The target is gp38, a tail assembly chaperone from Yersinia, and the sequence used here may cover only one domain of it. The site considered spans loops, short strands and a helical region, and offers a mixture of nonpolar, polar and charged side chains.

Target sequence: MVYYSATLNGFIPAEWRFDGTYNINTWPGDAVLLSDKESDKYWKVTPAGGKVLGSVSGRPAWVDIPPITIDELIYCAVQNKRVRKEVADSEIDWRQDAVDAEEASKKEISELAAWKKYRVALMRIDISKAPDINWPESPNVA

The binder is a nanobody (VHH), numbered sequentially along its chain.

Starting sequence: QVQLVETGGGLVQPGGSLRLSCTASGFIFEHFEMTWYRQAPGKQRELVAVIYSDDDPPNYTDSVRGRFTISRDNTKNMVYLQMNSLKPEDTAVYYCNVGSTLSWGQGTQVTVSS

Predicted structure:
């Protein structure tokens, strides 16, 4: 037997209520005991494609995954650009130090140029065109 | 108040590895199943992995089975996703969640460069 909490959108095995783990202050006040039929339908059951566990009137239900919005697509693109730029900055910084110290190998000079070209391409990306963005290919380094 | 914070994302080459972490607070962590979801560009959020509160084995979506491992540390209120043999199609924002929910945090970006 299992409880469902709509606030947590999750399940608590019934034996945990009275085994000394919970008290009046820690037990979720919205927990409801599920029937065997509800438990078999929702507890440890993989949602069908396009569905996720949600709550209707305080009880478990399969609900549609919300459709992705344009703002969420732009957010994903901003995060992708940030991650790519952080790597480029790191790869450029130490190779530039090697050049400045007159200790760079021919390979390091070539790689520095490739990373700088990559970072320029990144900074020119128009995020407002998400999801239709052509991301530059990162340089291969050995 | 439930709070879930994802970290550990980054840029890696195909075949590489990353380990994602999720720090949980605001509930009795060890009593709830934990999940990882991901949202690839232009796609809906999809289930990746589930780790249960009991001894039942974790479950995975087919595209990651054998490559990803979900685990938890109940003493630190953390859930992890070890991602090995990464592919360009694994590029997504990854989210952790308690059970399954409609409320999503910021997630952590994983980018696998082709």
């Amino acid at each position: 037997m299992v409880y469902y909490s709509a606030t947590l959108n999750g399940f608590i095995p019934a034996e945990w209520r009275f085994d000394g783990t919970y008290n009046i202050n820690t037990w979720p006040g919205d927990a409801v005991l599920l029937s065997d039929k509800e438990s078999d339908k929702y507890w440890k059951v993989t949602p069908a494609g396009g569905k996720v566990l949600g709550s209707v009137s305080g009880r478990p239900a399969w609900v549609d995954i919300p459709p992705i919005t344009i703002d969420e697509l732009i957010y994903c693109a901003v995060q992708n650009k940030r991650v790519r730029k952080e790597v480029a900055d790191s790869e450029i910084d130490w190779r530039q130090d090697a050049v400045d110290a007159e200790e760079a190998s021919k390979k390091e000079i070539s790689e520095l140029a490739a990373w700088k070209k990559y970072r320029v391409a990144l900074m020119r990306i128009d995020i407002s065109k998400a999801p239709d963005i052509n991301w530059p290919e990162s340089p291969n380094v050995a | 108040q439930v709070q879930l914070v994802e970290t550990g994302g980054g840029l890696v080459q195909p075949g590489g590895s990353l380990r994602l972490s999720c720090t949980a607070s605001g509930f009795i962590f060890e009593h709830f199943e934990m999940t990882w979801y991901r949202q690839a560009p232009g796609k809906q959020r999809e289930l990746v992995a589930v780790i249960y509160s009991d001894d039942d084995p974790p479950n995975y979506t087919d595209s990651v089975r054998g490559r990803f491992t979900i685990s938890r540390d109940n003493t630190k209120n953390m859930v992890y996703l070890q991602m090995n043999s990464l592919k360009p199609e694994d590029t997504a924002v990854y989210y952790c969640n308690v059970g399954s929910t409609l409320s999503w945090g910021q997630g952590t970006q994983v980018t696998v460069s082709s």

All structures, and every gain, loss or absence of effect described here, come from computation and not from measurement. Each design is made from, and compared with, the best one so far, called the working design. Initially this is the starting nanobody, which has no reliably modelled position on the target.

The first design combines E30R in CDR1 with D56I in CDR2 and is predicted to bind worse. It trades two acidic side chains for a basic and a nonpolar one. The binder is not reliably placed before or after, so contacts cannot explain the decline.

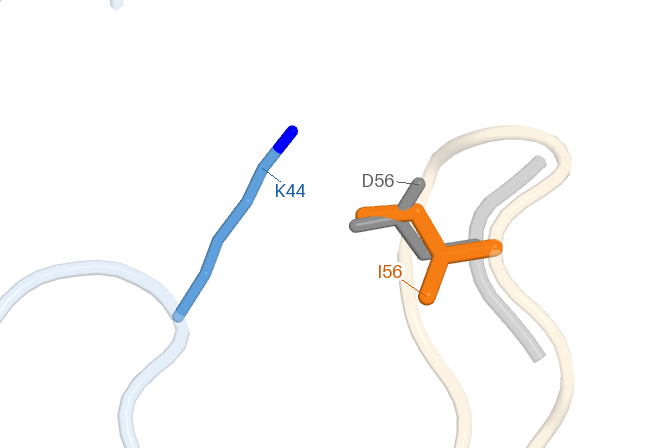
Binder mutation D56I near target K44, with the old side chain in gray, the new one in orange and target residues in blue. Here and below, any dashes link polar atoms that lie close in one sampled model; the text counts only contacts that most of the models share.

With G99L and S100R in CDR3, predicted binding is essentially unchanged. The added bulk and positive charge leave the binding mode unresolved, and the pair is not kept.

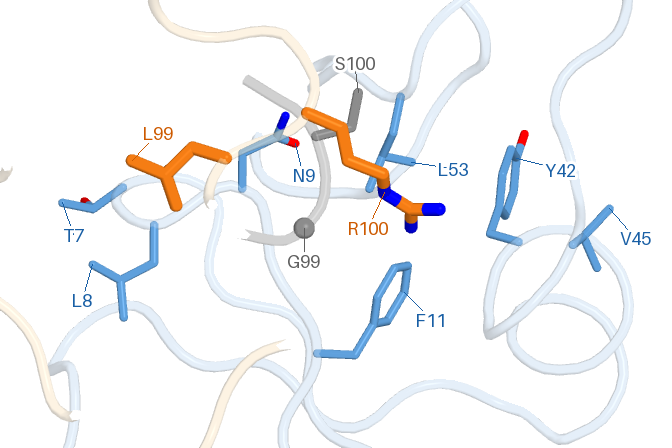
Binder mutations G99L and S100R, with target residues including L8, N9, V45 and L53.

Pairing D56F in CDR2 with L102F in CDR3 is predicted to diminish binding. Aromatic rings can bury considerable surface, but these yield no dependable model of the complex, and the effect of each is unknown.

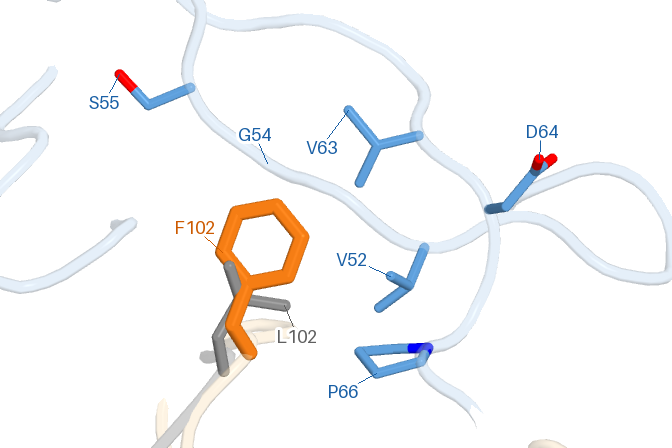
Binder mutation L102F, with target residues including V52, V63 and P66.

The CDR3 mutation T101Y leaves predicted affinity about level. Placement remains uncertain with either the small threonine or the larger tyrosine, and T101 stays.

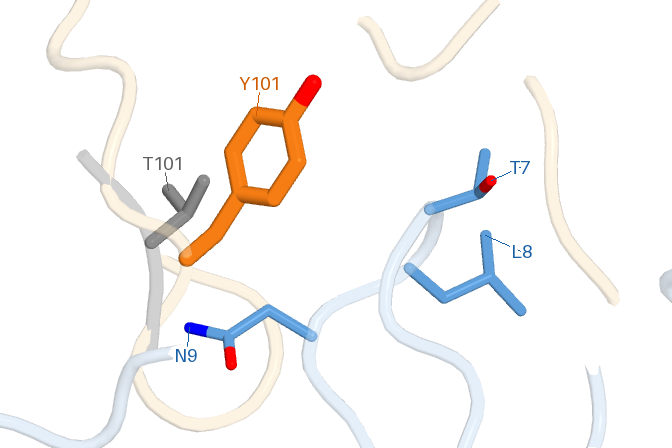
Binder mutation T101Y, with target T7, L8 and N9.

When D54N in CDR2 accompanies S100E in CDR3, predicted binding is weaker. One loop loses a negative charge and the other gains one, but there are still no trustworthy contacts to interpret.

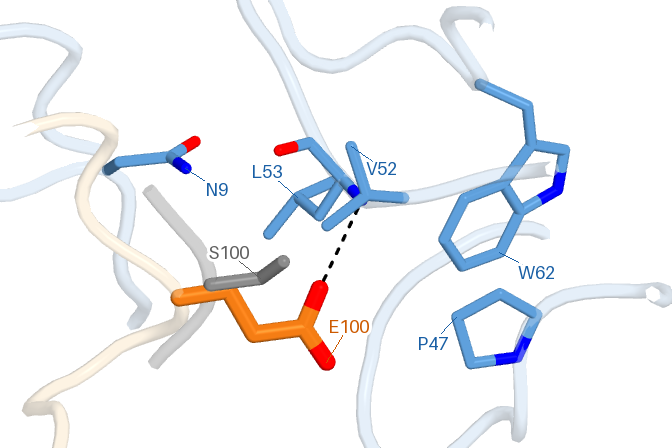
Binder mutation S100E, with target residues including N9, P47, V52 and L53.

S53D is predicted to diminish binding. It adds a carboxylate just ahead of three consecutive aspartates in CDR2, although the unsettled model cannot show whether this crowding of charge matters. The starting nanobody remains the working design.

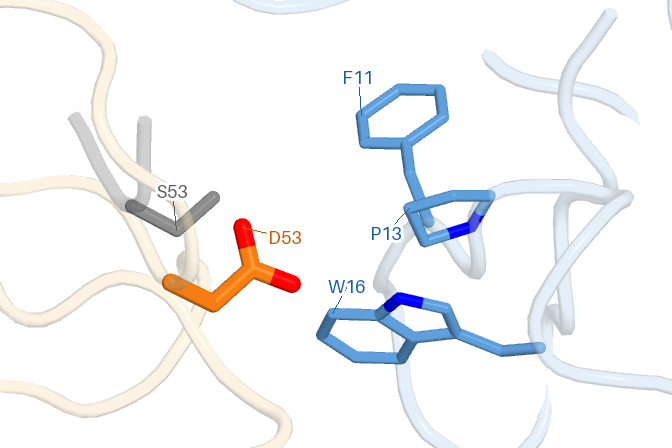
Binder mutation S53D, with target F11, P13 and W16.

F32Y in CDR1 together with S100W in CDR3 is predicted to boost binding, and the binder now takes a defined position. Its W100 lies against target T46 and P47 and forms a main-chain hydrogen bond with the backbone of target L53, while Y32 makes no persistent contact. A broad ring plausibly suits the proline and threonine surface better than serine does, but the mutations are not tested separately. Both enter the working design.

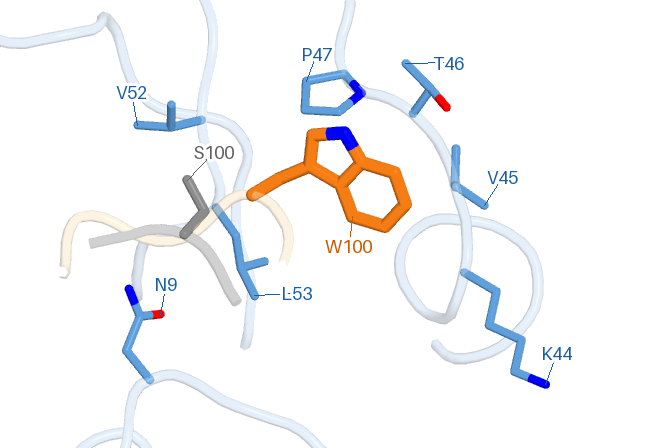
Binder mutation S100W, with target residues including T46, P47 and L53.

Adding Y52W in CDR2 and T101R in CDR3 gives stronger predicted binding. Binder Y52 has no lasting contact, whereas W52 rests against target K44, perhaps because the larger indole reaches the hydrocarbon part of the lysine. Binder position 101 shifts its packing from target N9 to L8, and the backbone of W100 gains a hydrogen bond to N9. The improvement belongs to the pair, and both are carried forward.

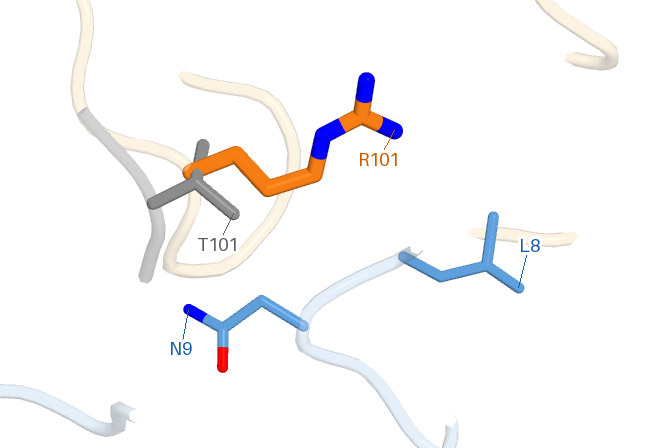
Binder mutation T101R beside target L8 and N9, with the previous binder superimposed on the new pose.

The design carrying D56S in CDR2 and L102F in CDR3 is predicted to bind worse. Binder D56 packs against target K44 and forms a salt bridge with it, while serine offers only a hydrogen bond. At position 102, leucine contacts target V52 and phenylalanine contacts I65 instead, and the bond from the W100 backbone to N9 disappears. Either the lost charge pairing or the altered CDR3 fit could be responsible, and neither mutation is retained.

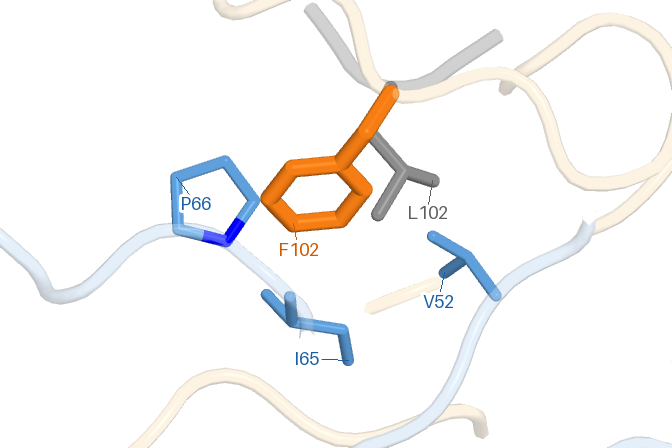
Binder mutation L102F, with target V52, I65 and P66.

With D54Y in CDR2, predicted affinity decreases. The aspartate forms a salt bridge with target K44, whereas the tyrosine lies against target P13, W43 and K44, and binder D56 stops packing on K44. The wider contact apparently does not make up for removing a negative charge beside the lysine, so D54 stays.

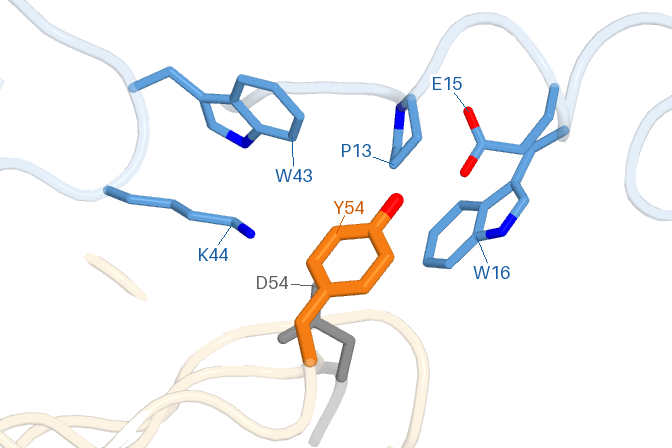
Binder mutation D54Y, with target residues including P13, W43 and K44.

W100F in CDR3 is predicted to bind better. In the working design, W100 touches target P47, V52 and L53, and its backbone bonds to N9. F100 instead sits on T46 and P47 and pairs its backbone with that of L53, as tryptophan did when first introduced. Binder R101 gains a hydrogen bond to the target L8 backbone, while packing of Y32 on L8 and of D56 on K44 is lost. The smaller ring may let the loop settle more comfortably, though this mixed exchange of contacts does not establish the cause. F100 joins the working design.

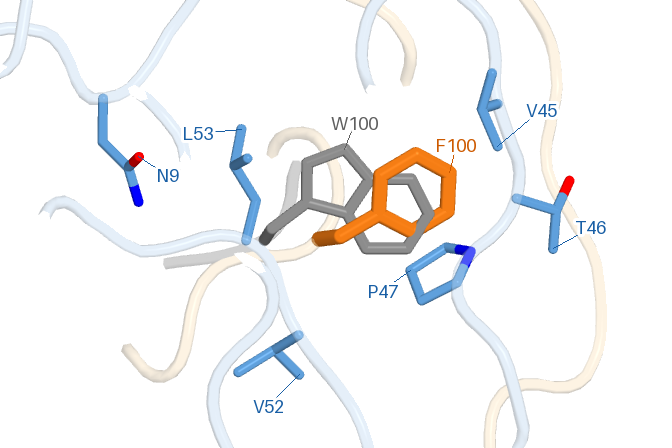
Binder mutation W100F, with target residues including N9, T46, P47 and L53.

With F100S and L102V in CDR3, predicted binding is much weaker. Before the change, F100 covers target T46 and P47, and L102 meets target V52, I65 and P66. Afterwards the binder can no longer be placed reliably. Shrinking both side chains probably removes a hydrophobic anchor, although their individual shares are unknown. The pair is discarded.

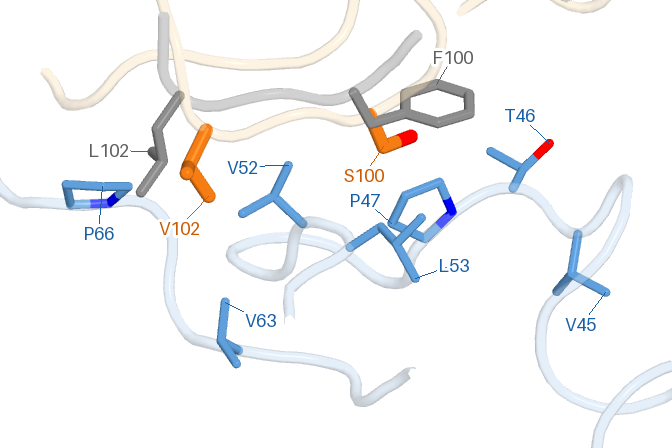
Binder mutations F100S and L102V, with target residues including T46, P47, V52 and P66.

For W52F in CDR2, predicted affinity decreases sharply. Both rings pack against target K44, and binder R101 even gains contact with target N9, so the contacts do not account for the size of the loss. The indole may offer the lysine a broader, more electron-rich face than a single ring can. W52 is preserved.

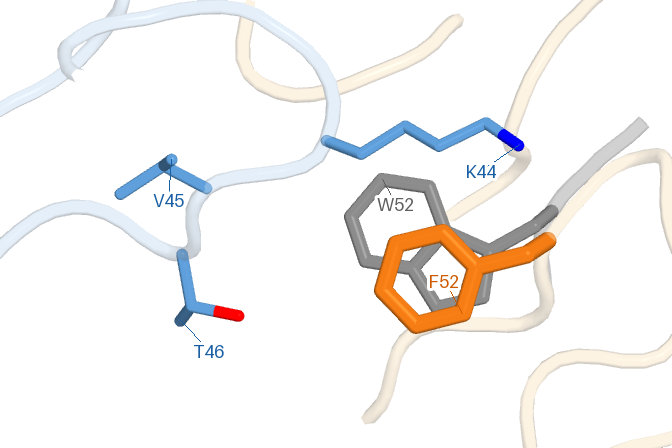
Binder mutation W52F, with target K44, V45 and T46.

Y32R in CDR1 is predicted to boost binding. The tyrosine only grazes target L8, while the arginine forms hydrogen bonds with the backbone of target L8 and N9. Binder framework residue L47 also comes into contact with target T46. A long, flexible hydrogen-bond donor seems well matched to the carbonyl groups of this loop, and R32 is adopted.

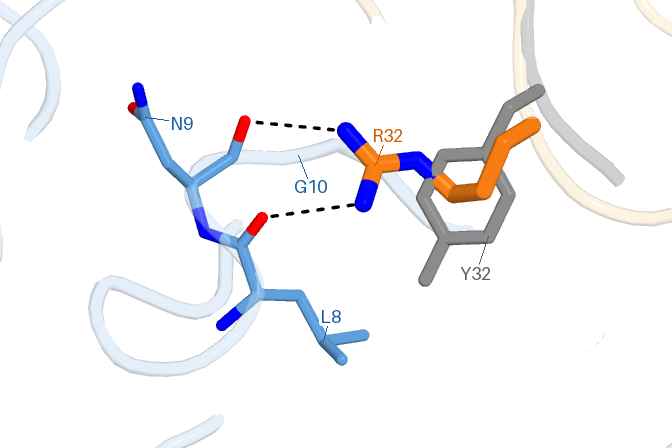
Binder mutation Y32R, with target L8, N9 and G10.

R32E at the same CDR1 position is predicted to diminish binding. The hydrogen bonds to the backbone of target L8 and N9 are lost, and glutamate finds no stable partner. Binder R101 gains a bond to the N9 backbone, which evidently does not compensate. A carboxylate cannot donate to carbonyls, consistent with a preference for a donor here, and R32 remains.

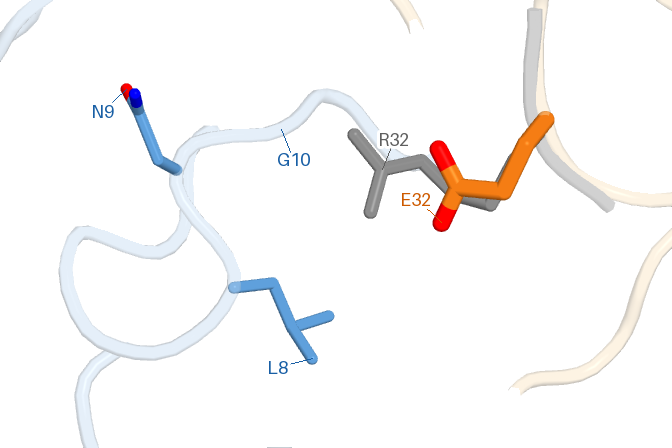
Binder mutation R32E, with target L8, N9 and G10.

The best design overall carries F32R, Y52W, S100F and T101R relative to the start. It is predicted to bind far better than the starting nanobody, and its interface is modelled with confidence.

Final sequence: QVQLVETGGGLVQPGGSLRLSCTASGFIFEHREMTWYRQAPGKQRELVAVIWSDDDPPNYTDSVRGRFTISRDNTKNMVYLQMNSLKPEDTAVYYCNVGFRLSWGQGTQVTVSS

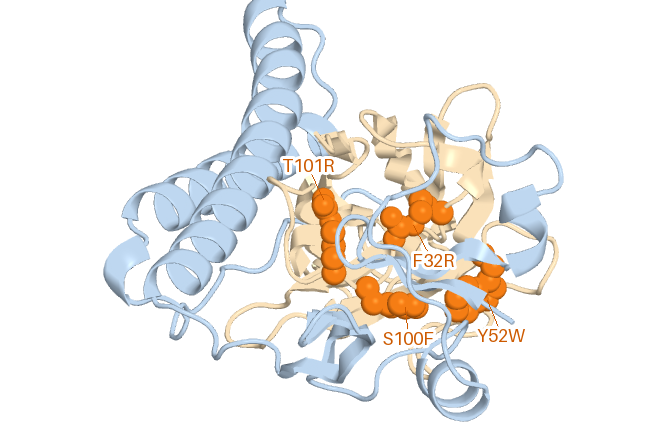
The final complex, with the target in pale blue, the binder in pale orange and side chains that differ from the start as orange spheres.

Unmutated residues also contribute to the modelled interface. Binder H31 lies against target W16, T21 and Y22, and binder N59 forms a hydrogen bond with target T46. The framework meets the target's helical region, with binder V93 against C76 and Q79, Q109 against Q79, N80 and V83, and L11 against R84 and V87. These binder positions are not varied, so their preferences are unknown.

The predictions favor a binder that satisfies three neighboring parts of gp38. Around target K44, they favor tryptophan at binder position 52 and negative charge at 54 and probably 56, where replacements are tested only alongside other mutations. Over target T46, P47, V52, I65 and P66, they favor substantial nonpolar side chains in CDR3, with phenylalanine preferred to tryptophan at 100 and leucine retained at 102. At the backbone of target L8 and N9, they favor a long donor such as arginine at binder position 32. R101 is retained, but its own benefit is not isolated and it has no steady contact in the final model. The changes to avoid are shrinking 100 and 102 together, replacing W52 with phenylalanine, exchanging the D54 salt bridge for aromatic packing, and placing an acidic side chain at 32.